# Mutations in the CDR loops of a nanobody against an ArsR-type domain

The target is the HTH arsR-type domain-containing protein from Bdellovibrionota; the binder is a nanobody.

Target sequence: MLDKLFGNKTLAMIFLNLFHYGEVYSGLIEKNTGKGSRAVLNQLSKMEEAGIFVSREVGRTRLYQFNRKSSFIKPLKEIINITYSNMSIKMKEEMFKERMRPRAKGKEVIK

Starting nanobody sequence: EVQLVESGGGLVQAGGSLRLSCVASGINLLFHKVAWYRQPPGNERDWVATIRGGRIEYADSVKGRFTVSRDNAKNTLYLQMNSLEPEDTATYYCWDDQFEIWGQGTLVTVSS

The two are predicted to dock like this:
């Protein structure tokens, strides 16, 4: 849905990763999605030019995040969250290459 | 609409315990990166703990005394605070990292 709505699979994956992590760099997107560097950088650049993303340099890395000052960001996050919430735990673990399930018995839940 | 609502604050004597709650709507706390922060009177907000999925991280100042848990059926995050000290006096906030939204806060006062 998200990829068809915005007409670009790479952009849809960037939105999901940025929503999940809060900040991204191109290498993280490439690792998590298998998309090529050029495709990823093109979409990051387009979104920065559109004022949807902002970036900053930290050492040799350019970090991107949603532009908090844009009035489009809240509605955009709500749209992204529809897709994000419908992803299963397994789908999230595969996309983001990280464990989402709780460990076995612990103090994570108090009833 | 995404909302976080904290409760459970109050006055407690040093050495005592309190449990704070954060009820979420519009997000599923299991999948979101959610945190407790606190703001001591006249100071900036300090990070306390973060939970996402089954991973929990604590600030060094609260390790061993504070425990975070989540009730997925109630979409509620808890902060169990034990061995409270006057330095734990603060307004405690729940934070969702992905929407970048705060709750209204709940005041904890620890008297000596």

The structures are computed, and each verdict on binding is likewise a prediction, derived from scoring a modelled interface rather than from any measurement.

## Trial 1: His32 to Gly

The single mutation His32 to Gly, in CDR1, was predicted to weaken binding severely. Numbering here runs sequentially along each chain. In the starting design, the first current lead, binder His32 packed against target Phe19. The variant gave no dependable modelled complex, so its new contacts cannot be read. Glycine has no side chain with which to cover Phe19, which probably contributed to the loss. The starting design remained the current lead.

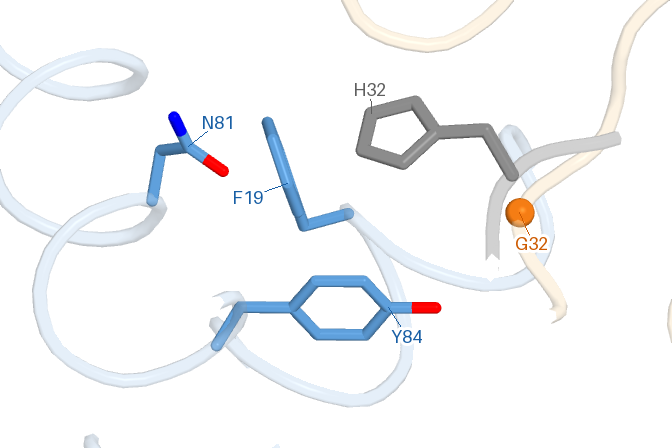
Close-up of His32 to Gly near target Phe19, Asn81 and Tyr84, with the old side chain in gray, the new one in orange and target residues in blue. Dashes in these pictures mark polar contacts in a single prediction; only those that persist from model to model count as bonds in the text.

## Trial 2: His32 to Val, Gly53 to Leu and Gly54 to Arg

This trial combined His32 to Val in CDR1 with Gly53 to Leu and Gly54 to Arg in CDR2. The combination was predicted to bind far worse than the current lead. Before the change, His32 packed on target Phe19, while the two glycines made only marginal contact around Met100, Pro102 and Glu108. No reliable pose emerged for the variant. Valine lacks histidine's aromatic ring, and the CDR2 mutations added bulk, but the trial cannot separate these effects. The lead was unchanged.

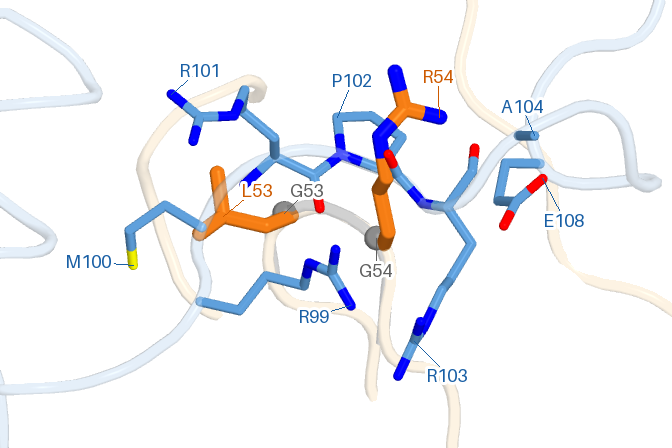
Close-up of Gly54 to Arg and Gly53 to Leu, laid onto the earlier design's pose, near target Met100, Pro102 and Glu108.

## Trial 3: Ile56 to Val

Ile56 to Val, in CDR2, was predicted to be tolerated, with affinity about the same as that of the current lead. Ile56 had only grazed target Glu108, and Val56 held no lasting contact with the target, although the modelled pose shifted somewhat. Both side chains are nonpolar and similar in size, so a small effect at this marginal position is unsurprising. The mutation was not carried forward.

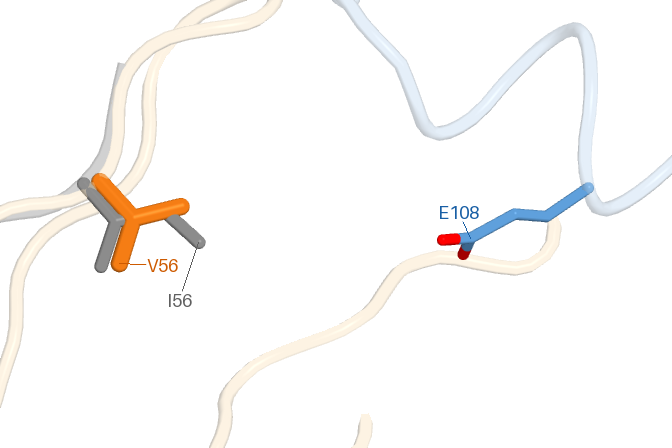
Close-up of Ile56 to Val near target Glu108.

## Trial 4: Leu30 to Arg, Gly54 to Ala and Asp97 to Pro

Here Leu30 to Arg in CDR1, Gly54 to Ala in CDR2 and Asp97 to Pro in CDR3 were tested together. In silico, the variant underperformed the current lead by a wide margin. All the original residues sat at the fringe of the interface: Leu30 by target Ile89 and Pro102, Gly54 by Met100, Pro102 and Glu108, and Asp97 by Tyr21. The model could not settle on a pose for the variant. Such slight contacts do not explain so large a loss, though proline's restricted backbone may have disturbed CDR3. None of the mutations was kept.

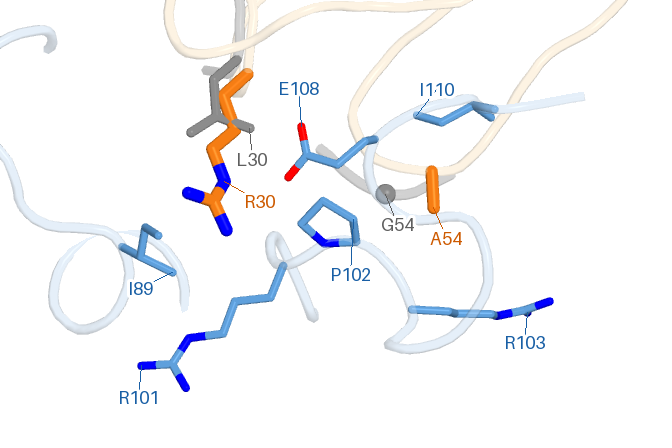
Close-up of Gly54 to Ala and Leu30 to Arg near target Ile89, Pro102 and Glu108.

## Trial 5: Leu30 to Ile, Arg52 to Tyr and Phe99 to Glu

The mutations were Leu30 to Ile in CDR1, Arg52 to Tyr in CDR2 and Phe99 to Glu in CDR3. Together they were predicted to be highly damaging. In the current lead, the Arg52 side chain hydrogen-bonded to both the backbone and the side chain of target His20 and packed on that residue. Phe99 packed on Phe19, Lys77, Glu78 and Asn81. The variant had no trustworthy pose. Glutamate would place a charge where an aromatic ring had met Phe19, a plausible part of the problem, but the mutations were not tested separately. The lead stood.

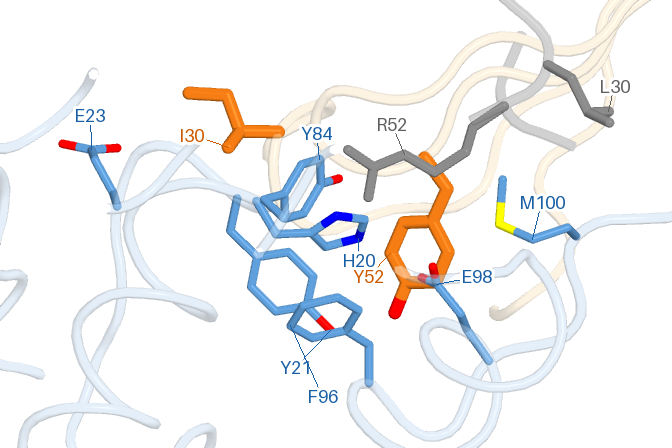
Close-up of Arg52 to Tyr and Leu30 to Ile near target His20 and Tyr84.

## Trial 6: Gly54 to Ile and Gln98 to Leu

Gly54 to Ile in CDR2 was paired with Gln98 to Leu in CDR3. Predicted affinity was far lower than that of the current lead. Gly54 had made only passing contact with the target, whereas the Gln98 side chain hydrogen-bonded to the backbone of target Phe19 and to Tyr84. Gln98 also packed on Phe19, and its backbone hydrogen-bonded to Lys77. The variant yielded no convincing pose. Leucine's side chain cannot form hydrogen bonds, so the loss of those made by glutamine is a likely contributor. Neither mutation advanced.

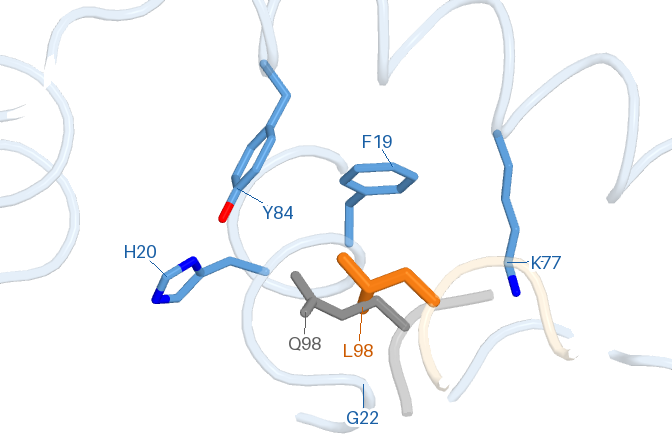
Close-up of Gln98 to Leu near target Phe19, Lys77 and Tyr84.

## Trial 7: Gly54 to Tyr and Glu100 to Gly

This pair joined Gly54 to Tyr in CDR2 with Glu100 to Gly in CDR3. It was predicted to bind worse than the current lead. Tyr54 gained packing against target Arg101 and Pro102, where Gly54 had offered little. On the other side of the exchange, Glu100 had packed on Arg68 and formed salt bridges with Arg68 and Lys77; Gly100 held no lasting contact, and the pose moved. Loss of the negative charge facing two basic residues may have outweighed the gain at position 54. The lead did not change.

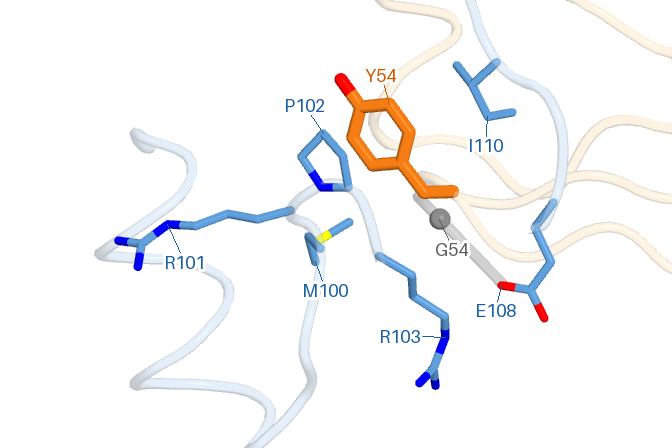
Close-up of Gly54 to Tyr near target Arg101 and Pro102.

## Trial 8: Gly54 to Ser, Phe99 to Leu and Glu100 to Asp

The mutations were Gly54 to Ser in CDR2 with Phe99 to Leu and Glu100 to Asp in CDR3. The combination outperformed the current lead in silico and replaced it, carrying Ser54, Leu99 and Asp100 forward. Ser54 only brushed target Arg103. Leu99 kept the packing on Phe19, Lys77 and Asn81 but not that on Glu78, while Asp100 lost the salt bridges and packing of Glu100. The pose also shifted. These local contacts do not account for the improvement, and no single mutation can be credited with it.

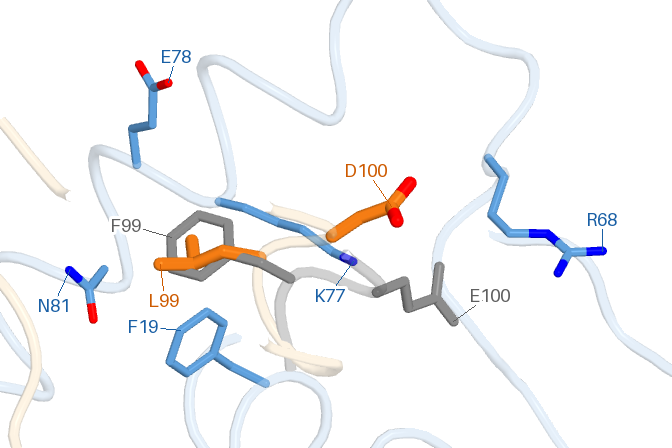
Close-up of Phe99 to Leu and Glu100 to Asp near target Phe19, Arg68 and Lys77.

## Trial 9: Leu30 to Gly, His32 to Gly and Gln98 to Phe

Leu30 to Gly and His32 to Gly in CDR1 were combined with Gln98 to Phe in CDR3. The variant was predicted to bind much worse. In the current lead, Leu30 packed on target Pro102 and His32 on Phe19. Gln98 packed on Phe19, with its side chain hydrogen-bonded to the backbone of that residue and its own backbone hydrogen-bonded to Lys77. No dependable pose was found after mutation. The two glycines removed side chains that had covered the target, a probable cost, though the share due to each mutation is unknown. The Trial 8 design stayed in place.

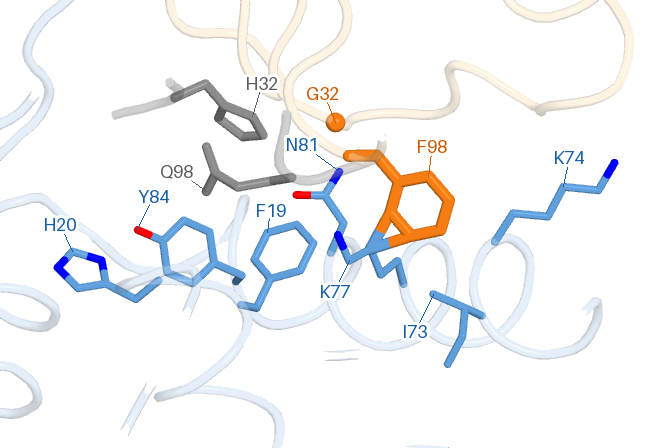
Close-up of Gln98 to Phe and His32 to Gly near target Phe19, Lys77 and Tyr84.

## Trial 10: Phe31 to Lys, Arg52 to Glu and Glu57 to Asp

This trial placed Phe31 to Lys in CDR1 alongside Arg52 to Glu and Glu57 to Asp in CDR2. Together, the mutations were predicted to be severely damaging. Phe31 had packed on target Tyr84, Ile89, Lys92 and Met100, with a backbone hydrogen bond to Tyr84. Arg52 had hydrogen-bonded to and packed on His20, while Glu57 had no steady contact. The variant's pose could not be modelled with confidence. Replacing Phe31 with a charged residue and reversing the charge at position 52 both plausibly hurt, but they were not separated. The lead was retained.

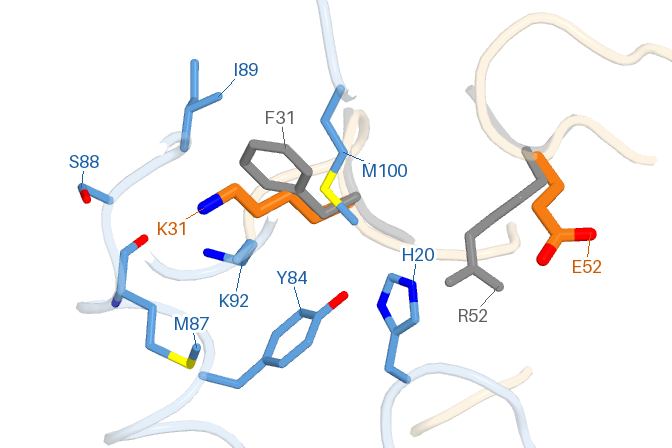
Close-up of Phe31 to Lys and Arg52 to Glu, laid onto the earlier design's pose, near target His20, Tyr84 and Lys92.

## Trial 11: Leu30 to Phe and Asp100 to Glu

Leu30 to Phe in CDR1 was tested with Asp100 to Glu in CDR3. The pair was predicted to strengthen binding and became the current lead, joining Ser54 and Leu99. Phe30 packed on target Met100, Arg101 and Pro102, whereas Leu30 had reached only Pro102. Glu100 restored the packing on Arg68 and the salt bridges with Arg68 and Lys77 that Asp100 had lacked. Broader nonpolar contact and recovered charge pairing both fit the result, but their contributions cannot be divided.

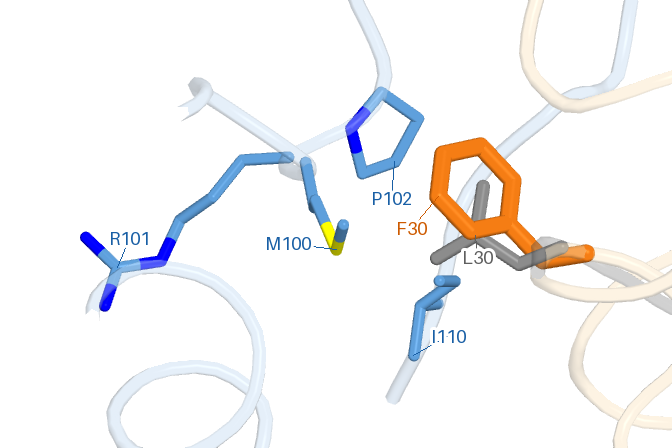
Close-up of Leu30 to Phe near target Met100, Arg101 and Pro102.

## Trial 12: Gln98 to Phe

Gln98 to Phe, in CDR3, was tested alone and was predicted to weaken binding. Phe98 kept the backbone hydrogen bond to target Lys77 and packed on Phe19, His20 and Tyr84, but the side-chain hydrogen bond to the backbone of Phe19 disappeared. Elsewhere, Arg52 lost its packing on His20 and its hydrogen bond to that side chain, and Glu100 lost its packing on Arg68. The added aromatic packing apparently did not make up for the lost polar contacts. Gln98 was kept.

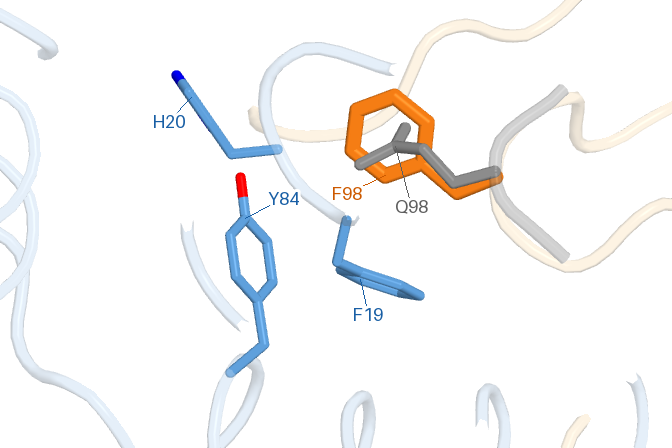
Close-up of Gln98 to Phe near target Phe19, His20 and Tyr84.

## Trial 13: Phe31 to Lys

Phe31 to Lys, in CDR1, was now examined by itself. Predicted affinity was far lower than that of the current lead. Phe31 had packed on target Tyr84, Ile89, Lys92 and Met100 and formed a backbone hydrogen bond to Tyr84; the lysine variant gave no reliable pose. A positive charge suits a site containing nonpolar residues and Lys92 poorly, which may explain the result. Phe31 remained.

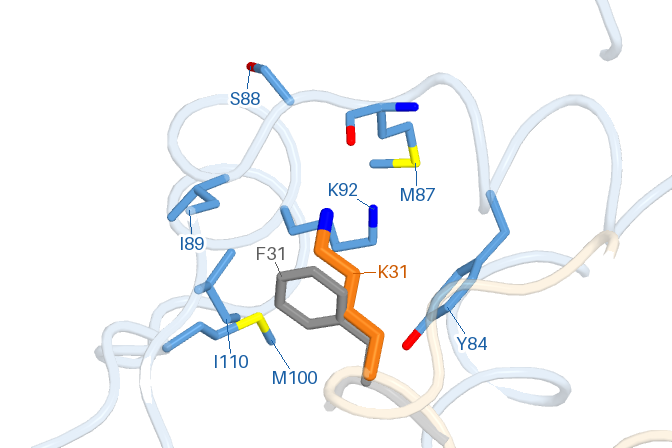
Close-up of Phe31 to Lys, laid onto the earlier design's pose, near target Tyr84, Ile89 and Lys92.

## Trial 14: Ser54 to Gly

Ser54 to Gly, in CDR2, returned this position to its original residue. The mutation was predicted to be tolerated, leaving affinity essentially unchanged. Ser54 had no lasting contact in the current lead, and Gly54 only skimmed target Glu108 and Ile110. With so little contact in either form, a neutral result is reasonable. The lead kept Ser54.

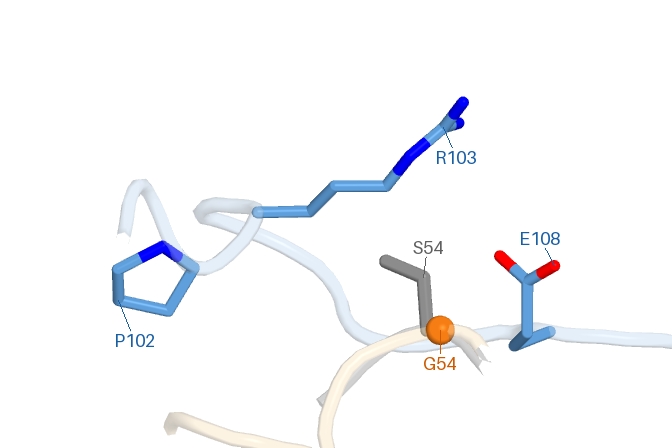
Close-up of Ser54 to Gly near target Arg103 and Glu108.

## Trial 15: Arg52 to His and Ser54 to Tyr

Both mutations, Arg52 to His and Ser54 to Tyr, lay in CDR2. The variant was predicted to bind far worse than the current lead. Tyr54 gained a side-chain hydrogen bond to the backbone of target Arg101 and packed on Arg103 and Val109. His52, however, merely touched His20, losing the hydrogen bonds and packing of Arg52. Histidine is shorter than arginine, so lost reach toward His20 is a plausible cause, although Tyr54 may also have contributed. Neither mutation was adopted.

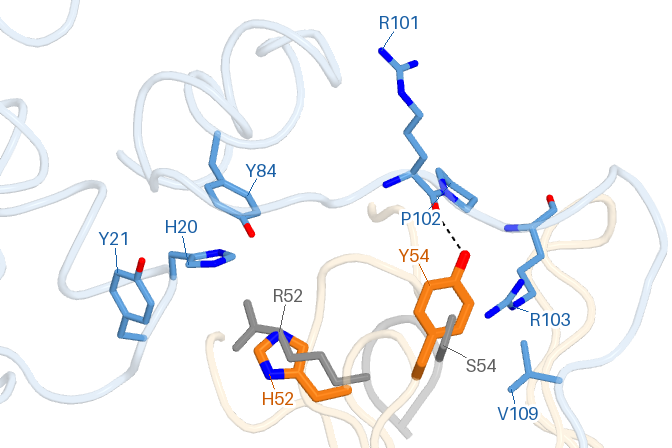
Close-up of Ser54 to Tyr and Arg52 to His near target His20, Arg101 and Arg103.

## Trial 16: Leu99 to Met

Leu99 to Met, in CDR3, was predicted to be advantageous, and the variant became the new lead. Met99 retained the packing of Leu99 on target Phe19, Lys77 and Asn81 and added contact with Glu78. Methionine's longer, still nonpolar side chain probably accounts for the wider coverage.

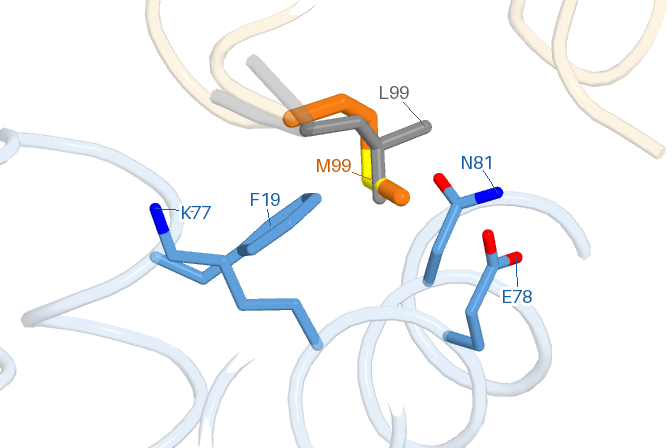
Close-up of Leu99 to Met near target Phe19, Lys77, Glu78 and Asn81.

## The final design

The Trial 16 variant was the best overall, with predicted binding far stronger than that of the starting design. It differs from the start by Leu30 to Phe, Gly54 to Ser and Phe99 to Met; position 100 is again glutamate.

Final nanobody sequence: EVQLVESGGGLVQAGGSLRLSCVASGINLFFHKVAWYRQPPGNERDWVATIRGSRIEYADSVKGRFTVSRDNAKNTLYLQMNSLEPEDTATYYCWDDQMEIWGQGTLVTVSS

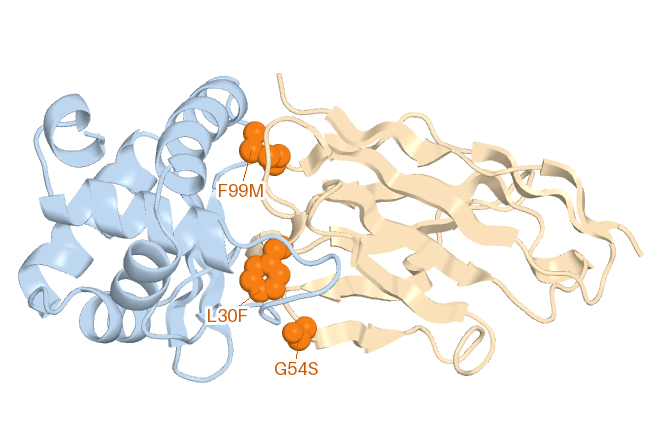
The whole final complex, with the target in pale blue, the binder in pale orange and the side chains that differ from the start as orange spheres.

## What this target wants from a binder

The predictions favor aromatic residues along CDR1. Phe31 covers target Tyr84, Ile89, Lys92 and Met100, and lysine there was strongly disfavored even alone. His32 packs on Phe19, and its replacement by glycine was equally costly. Phe30 suits the region around Met100 and Pro102, although it was tested only together with the return of Glu100.

In CDR2, arginine is favored at position 52, where it hydrogen-bonds to His20. Tyrosine, glutamate and histidine all accompanied large predicted losses, but never as single mutations. Position 54 accepts glycine or serine; larger residues appeared only in unsuccessful combinations, so their own effects remain uncertain.

In CDR3, Gln98 is preferred for its polar contact with Phe19: phenylalanine alone was worse, and leucine failed in combination. Position 99 favors a nonpolar side chain, with methionine predicted to surpass leucine; glutamate there was part of a failed combination. Glu100 can pair with Arg68 and Lys77, but the success of a combination containing Asp100 shows that this pairing is not strictly required. Overall, the predictions advise against trading these nonpolar and hydrogen-bonding contacts for misplaced charge or glycine, and against expecting new contacts at position 54 to compensate for losses elsewhere.